# Reworking a nanobody against sulfurtransferase TusA

The target was the sulfurtransferase TusA: MSVEFSLSVDARKMNCPLPILKMKRAIDTLEIGQNLELIATDPGSVADVNAWCRQTKHELLSEKQEGIEYFFYVKKTH

The starting binder was a nanobody, numbered here sequentially along its chain: QVQLQESGGGLVQAGGSLRLSCAASGSSLKVYSDGWYRQAPGKQRELLASITIGGSTDYADSVKDRFTISRDNAKNTVYLQINSLKPEDTAVYYCNSLREIAEGIYRHYWGQGTQVTVSS

This is the structural model for those sequences.
């Protein structure tokens, strides 16, 4: 099932922690309850996004991998 | 802010055709892609067609032989030609534009919708 999102953040070809920093900046532009898509190619992003969502209390709705690309769908909860 | 305005909806008999238009105004943000969605009462909104700024198109299987998306870059307008209409095509049709708001950050913008009603 696809997640609808308001914002897509292209963080491909970025190494940790750059994808998280870009997502953090982008989520500040959302309204509470809106979703973003983060696209990354660094496999370290999987652990980093999960940890960031746990720490910040934003909701990780789903994640998937297509080839070398990792997709994360995150809801702004606050 | 980008504003999107749909037009071209209305009442049409089964087998008929309509051309929906979506005019964008209010910003010079680069278009990444445009799309058309519809939502019938009691159903989830579904993606029907998309077109990138480079002209690559994609269609839902349910409509790909009947619907055609196109874009007029000079008018900043996207079209959906909807042919061979059936009563089950009755829905509110929404346009959507995916725009770059910062390097590598894209935002979806939505129109208010235009009603299409297909009578038998």
């Amino acid at each position: 099932m696809s997640v609808e999102f308001s914002l897509s953040v292209d963080a491909r070809k970025m190494n940790c922690p750059l994808p998280i920093l870009k997502m953090k900046r982008a989520i500040d532009t959302l309204e509470i309850g809106q979703n973003l898509e983060l696209i990354a190619t660094d496999p370290g992003s999987v652990a980093d996004v999960n940890a960031w969502c746990r720490q910040t209390k934003h909701e990780l709705l789903s994640e998937k991998q297509e080839g070398i690309e990792y997709f994360f769908y995150v809801k702004k909860t606050h | 802010q980008v504003q999107l305005q749909e037009s071209g909806g209305g009442l049409v008999q089964a087998g008929g055709s309509l051309r929906l238009s979506c005019a964008a105004s209010g910003s010079s943000l680069k278009v990444y892609s445009d799309g058309w969605y519809r939502q019938a009462p009691g159903k989830q909104r579904e993606l029907l067609a998309s077109i990138t700024i480079g002209g690559s198109t994609d269609y839902a299987d349910s409509v790909k032989d009947r619907f055609t998306i196109s874009r007029d870059n000079a008018k900043n307008t996207v079209y959906l030609q909807i042919n061979s209409l059936k009563p089950e095509d009755t829905a509110v049709y929404y346009c959507n534009s995916l725009r770059e708001i910062a390097e590598g950050i894209y935002r979806h913008y939505w129109g208010q919708g235009t009603q299409v009603t297909v009578s038998s």

The site lay along TusA residues Glu4 to Asp10, partly loop and partly strand, beside a helix bearing Lys22 and Thr29. The nanobody's CDR3 loop ran along this stretch, with Gly104, Tyr106 and His108 making backbone hydrogen bonds to target Asp10, Ser8 and Ser6, much as neighbouring strands pair in a sheet. Framework residue Arg45 added a salt bridge to target Glu4.

All structures and binding effects described here were computed, and only experiments could confirm them. Each variant was built on the best design so far and compared with it.

1. The first variant was p.Lys30Arg + p.Ile53Gly + p.His108Thr. Lys30 (CDR1) and Ile53 (CDR2) had no steady target contacts, while His108 lay against target Phe5 and Ser6. Predicted binding was greatly improved, and all three replacements were kept. Thr108 retained the Ser6 bond and added one to the Phe5 backbone, and binder Leu98 settled against Phe5, though Ile105 and Arg107 lost some contacts. A small polar side chain may have suited this spot, but its contribution was not isolated.

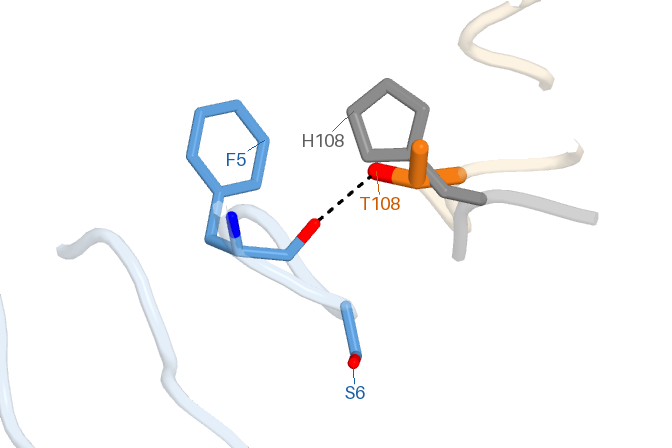
Binder p.His108Thr beside target Phe5 and Ser6, with the old side chain gray, the new one orange and target residues blue. Each close-up shows one of several predicted models, with close polar atoms joined by dashes; the text goes by what most predictions agree on, which may be fewer bonds.

2. In p.Tyr32Trp + p.Gly104Ala + p.Tyr106Leu, the original Tyr32 had grazed target Arg12, and the other two had bonded to the target strand. The variant ranked far worse, with no reliable binding pose. Glycine permits backbone angles that other residues resist, so even alanine may have strained the loop.

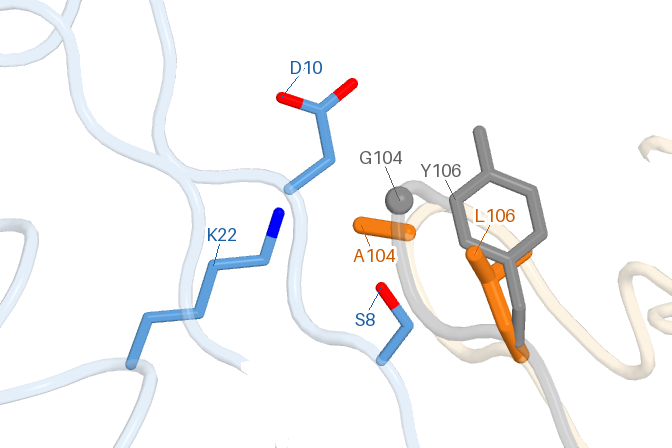
Binder p.Tyr106Leu and p.Gly104Ala, overlaid on the earlier pose near target Ser8, Asp10 and Lys22.

3. Next, p.Gly104Glu + p.Tyr106Trp + p.Arg107Gly changed the partners of target Asp10, Ser8 and Leu7, respectively. Predicted binding was sharply reduced, and the nanobody could not be placed with confidence. Glycine at 107 left no side chain to cover Leu7, one of several possible causes.

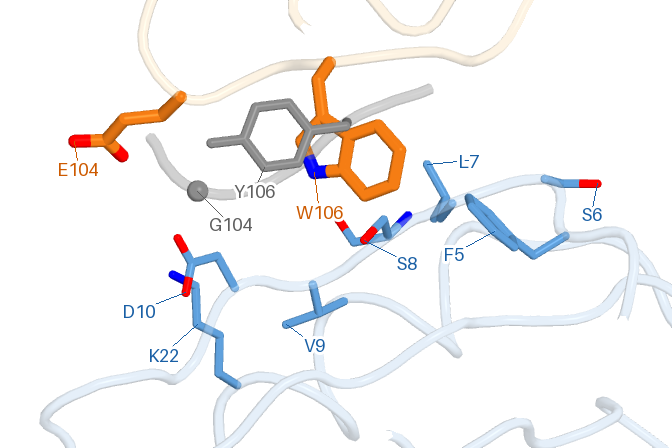
Binder p.Tyr106Trp and p.Gly104Glu, overlaid on the earlier pose along target Phe5 to Asp10.

4. Before p.Glu103Lys + p.Arg107Leu + p.Thr108Ser, Glu103 had bonded through its backbone to target Lys22, Arg107 had rested on Leu7, and Thr108 had held Phe5 and Ser6. This combination ranked far worse and yielded no dependable pose. Lysine at 103 may have been repelled by Lys22.

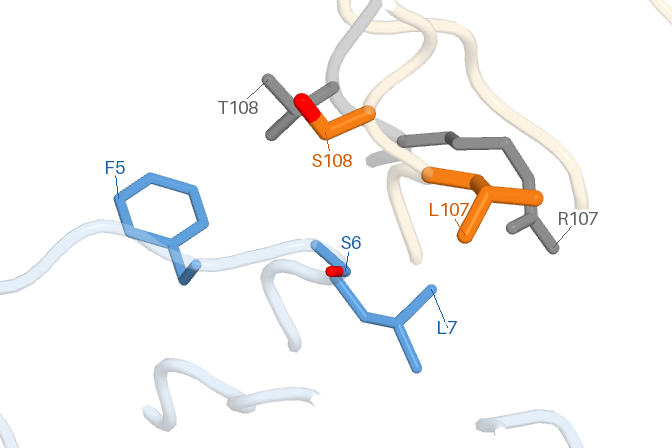
Binder p.Thr108Ser and p.Arg107Leu beside target Phe5, Ser6 and Leu7.

5. The replacements p.Val31Ile + p.Tyr106Ala + p.Thr108Asn involved a CDR1 residue without steady contacts, the ring lying on target Ser8, and the partner of Phe5 and Ser6. Predicted binding was essentially unchanged, and none was adopted. Ala106 lost the packing but kept the backbone bond, and Asn108 reproduced threonine's contacts. The tyrosine ring appeared dispensable.

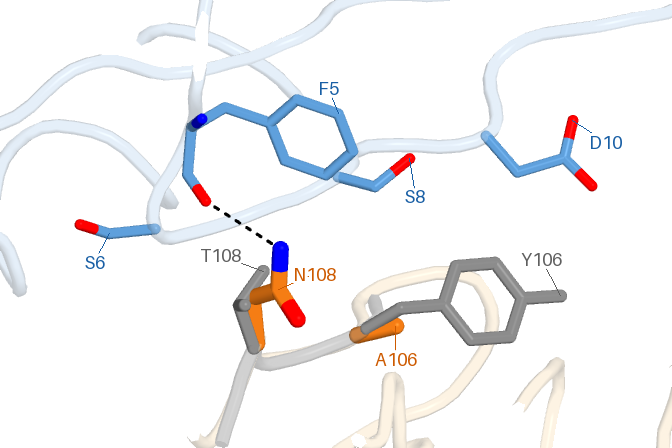
Binder p.Tyr106Ala and p.Thr108Asn near target Phe5, Ser6 and Ser8.

6. With p.Ile101Val + p.Tyr106Ala + p.Thr108Pro, the same partners of the target strand changed alongside Ile101, which had only brushed target Leu7. The result ranked far worse. Pro108 touched Phe5 and Ser6 but bonded to neither, and binder contacts with target Lys22 disappeared. Proline lacks the backbone NH used in strand pairing, making it the likeliest cause.

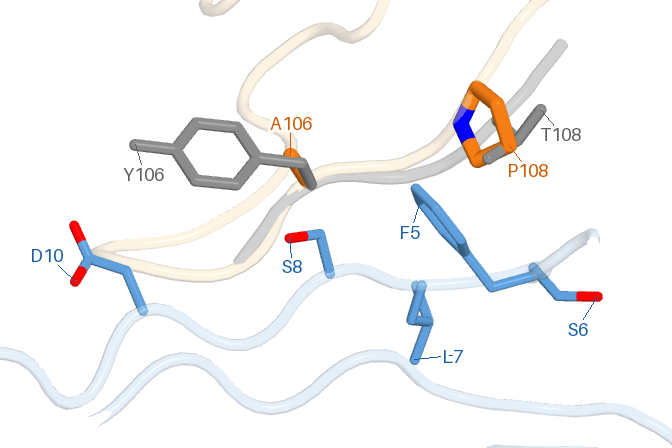
Binder p.Tyr106Ala and p.Thr108Pro along target Phe5 to Ser8.

7. In p.Tyr32Phe + p.Gly104Asp + p.Thr108Leu, the outgoing residues had skimmed target Arg12, bonded to Asp10, and bonded to Phe5 and Ser6, respectively. Predicted binding was much reduced. Asp104 gained a salt bridge with target Lys22 but brought its negative charge close to Asp10. Leu108 lacked the Phe5 bond, and binder Leu98 left that ring. These costs probably outweighed the new bridge.

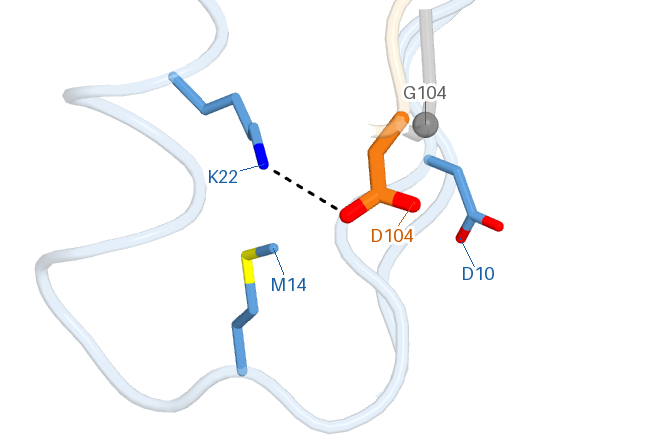
Binder p.Gly104Asp among target Asp10, Met14 and Lys22.

8. The variant p.Leu98Arg + p.Gly104Val + p.Ile105Thr altered the leucine on target Phe5, the glycine at Asp10, and the isoleucine against Val9 and Lys22. It ranked far worse, without a trustworthy pose. Making two hydrophobic contact residues more polar may have compounded the loss of glycine.

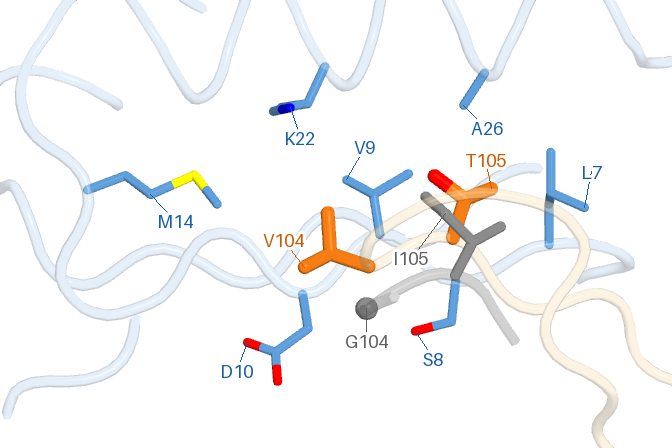
Binder p.Gly104Val and p.Ile105Thr near target Val9, Asp10 and Lys22.

9. Then came p.Ile105Thr + p.Tyr106Pro + p.Thr108Gly, at positions facing target Val9 and Lys22, Ser8, and Phe5 and Ser6. Predicted binding was heavily reduced, and no convincing complex emerged. Proline at 106 could not donate a backbone hydrogen bond, which plausibly disrupted the pairing.

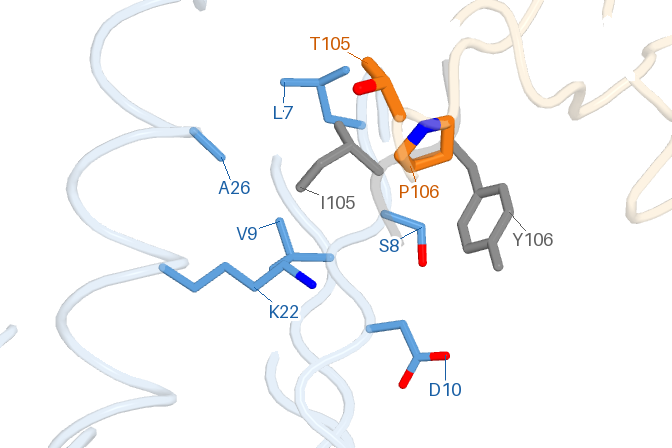
Binder p.Tyr106Pro and p.Ile105Thr, overlaid on the earlier pose near target Ser8, Val9 and Lys22.

10. Aromatic residues were introduced by p.Gly104Tyr + p.Tyr106Phe + p.Arg107Tyr, where the originals had met target Asp10, Ser8 and Leu7. The design ranked far worse and its placement was uncertain. Since 106 lost only a hydroxyl, the changes at 104 and 107 seemed likelier causes.

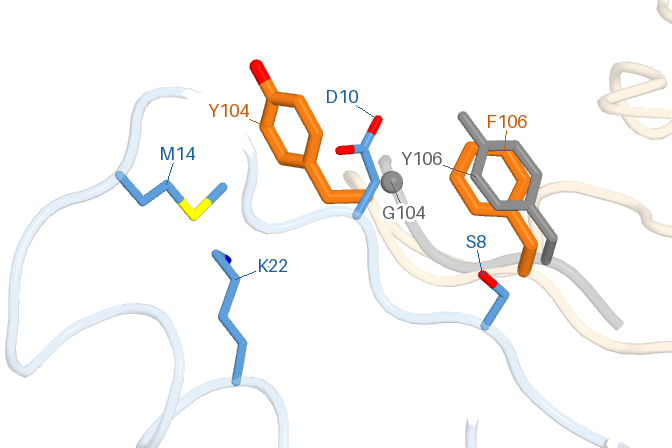
Binder p.Gly104Tyr and p.Tyr106Phe near target Ser8, Asp10 and Lys22.

11. The set p.Leu98Arg + p.Ile101Met + p.Gly104Ser replaced residues that had covered target Phe5, grazed Leu7 and bonded to Asp10. Predicted binding was greatly reduced, with no credible pose. Even serine may have been too restrictive at 104, though charge beside Phe5 could also have mattered.

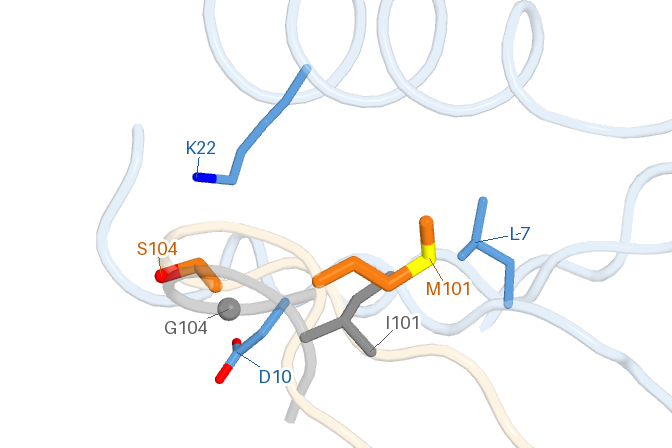
Binder p.Gly104Ser and p.Ile101Met near target Leu7, Asp10 and Lys22.

12. In p.Glu103Ser + p.Ile105Val + p.Tyr106Ile, the first two positions had contacted target Lys22, Ile105 had also touched Val9, and Tyr106 had paired with Ser8. This variant ranked far worse. No reliable pose was found, leaving no contacts to explain why.

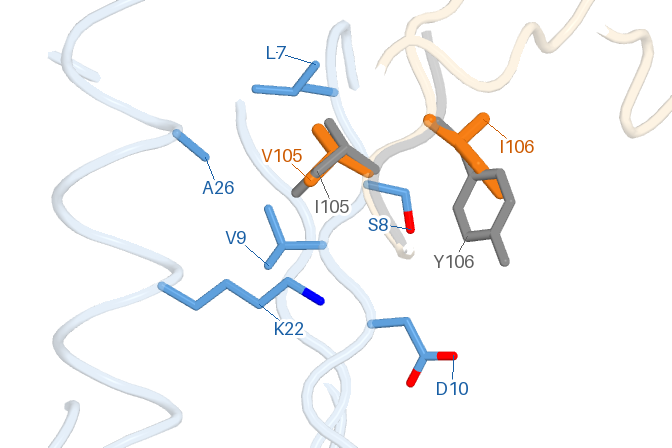
Binder p.Ile105Val and p.Tyr106Ile near target Ser8, Val9 and Lys22.

13. The combination p.Ser56Arg + p.Ile101Val + p.Tyr106Lys changed a CDR2 serine without steady contacts, the isoleucine brushing target Leu7, and the tyrosine on Ser8. It ranked better and became the best design so far. Lys106 preserved both bond and packing, while Arg56 and Val101 made no steady contacts. Binder Ile105 regained target Leu7 and Arg107 bonded to Thr29, though Glu103 lost its Lys22 bond. Added positive charge may have suited the acidic residues at this site.

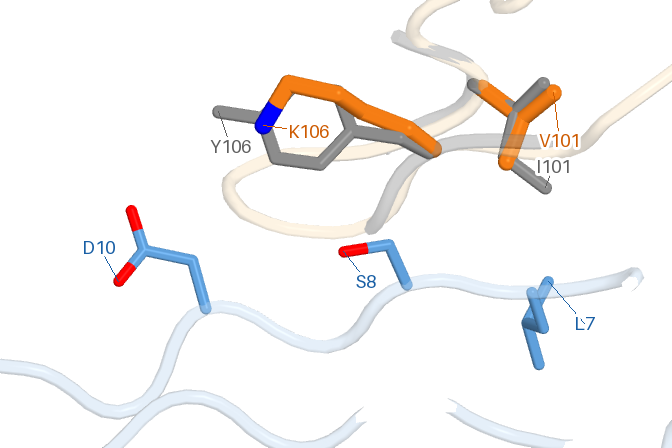
Binder p.Tyr106Lys and p.Ile101Val near target Leu7, Ser8 and Asp10.

14. Before p.Leu98Ile + p.Gly104Leu + p.Arg107Gln, these positions had engaged target Phe5, Asp10, and both Leu7 and Thr29, respectively. Predicted binding was sharply reduced, and the pose became unreliable. Losing glycine's flexibility or arginine's long reach could have been responsible.

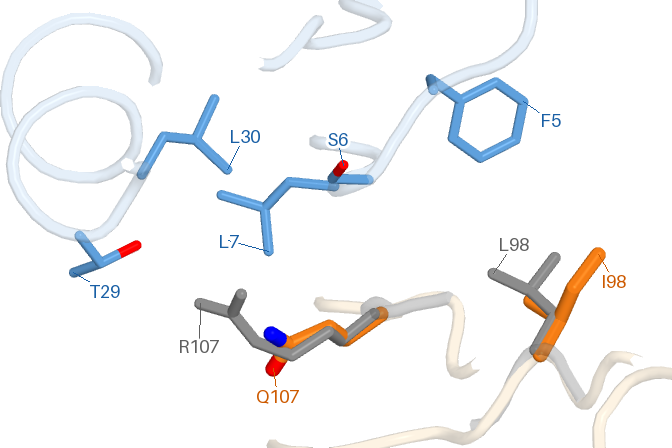
Binder p.Arg107Gln and p.Leu98Ile, overlaid on the earlier pose near target Phe5, Leu7 and Thr29.

15. In p.Tyr32Lys + p.Ile105Val + p.Lys106Ala, Tyr32 had no steady partner, Ile105 had touched target Leu7, Val9 and Lys22, and Lys106 had lain on Ser8. Predicted binding was improved, so all three were carried forward. Val105 packed only against Leu7, Ala106 kept just its backbone bond, and Lys32 made no steady contact. These sparser contacts did not explain the gain, but suggested that bulk was unnecessary at 105 and 106.

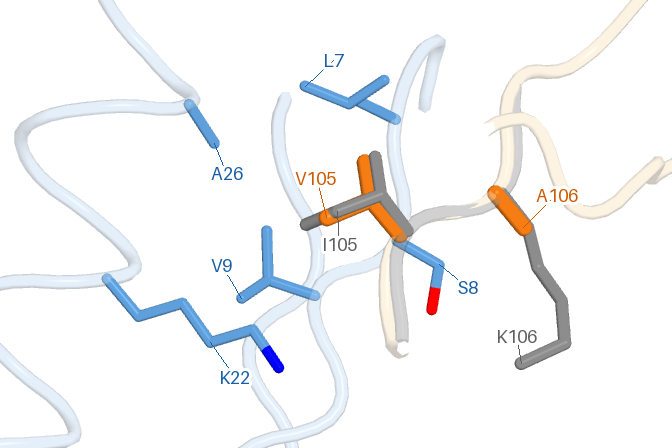
Binder p.Ile105Val and p.Lys106Ala near target Leu7, Ser8, Val9 and Lys22.

16. The replacements p.Glu103Tyr + p.Gly104Asn + p.Arg107His affected residues that had grazed target Lys22, bonded to Asp10 and rested on Leu7. The variant ranked worse. Those contacts all survived, and Asn104 added packing on Asp10, so the reason was unclear. Asparagine tolerates glycine-like backbone angles relatively well, which may have helped preserve the pose.

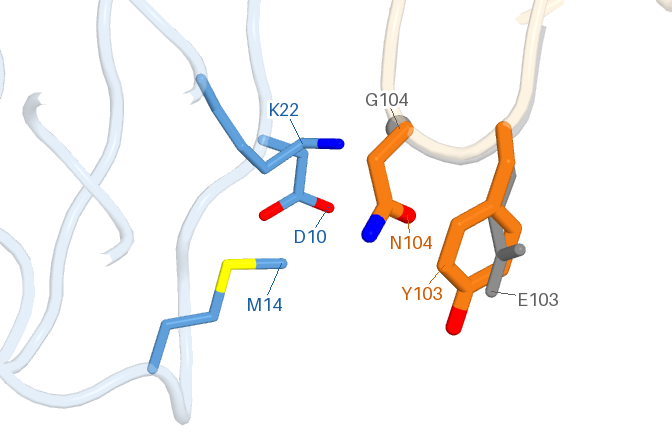
Binder p.Gly104Asn and p.Glu103Tyr near target Asp10, Met14 and Lys22.

17. With p.Leu98Tyr + p.Gly104Arg + p.Arg107Leu, the partners of target Phe5, Asp10 and Leu7 changed together. Predicted binding was greatly reduced, with no dependable pose. Arginine might have complemented Asp10, but the loop probably needed glycine's flexibility more.

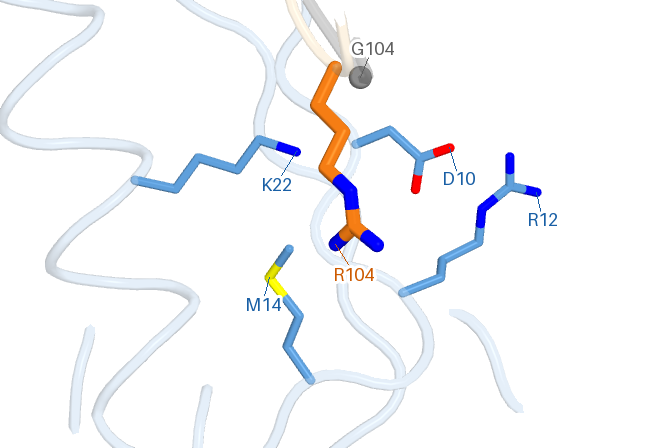
Binder p.Gly104Arg, overlaid on the earlier pose near target Asp10, Arg12, Met14 and Lys22.

The best design overall was variant 15, which accumulated the replacements of variants 1, 13 and 15, ranked far better than the start and had a confidently predicted interface: QVQLQESGGGLVQAGGSLRLSCAASGSSLRVKSDGWYRQAPGKQRELLASITGGGRTDYADSVKDRFTISRDNAKNTVYLQINSLKPEDTAVYYCNSLREVAEGVARTYWGQGTQVTVSS

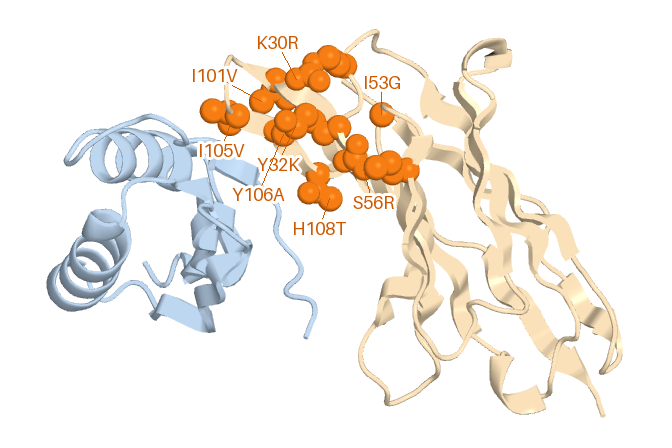
The final complex, with TusA pale blue, the nanobody pale orange and side chains differing from the start as orange spheres.

The predictions favored a binder that paired its backbone with TusA, through positions 104, 106 and 108 opposite target Asp10, Ser8 and Ser6. Glycine was preferred at 104, where every variant with a replacement ranked worse, although none changed it alone. Position 106 accepted tyrosine, lysine or alanine, and 108 suited a small polar residue, threonine or asparagine, that also bonded to the target's Phe5 backbone.

Around this pairing, the predictions favored Leu98 against target Phe5, hydrophobic valine or isoleucine at 105 and Arg107 against target Leu7, and framework Arg45 and Trp110 at target Glu4. They argued against proline in the paired stretch, negative charge beside target Asp10, and giving up Gly104, Leu98 or Arg107, with the caveat that each of these changes came bundled with others.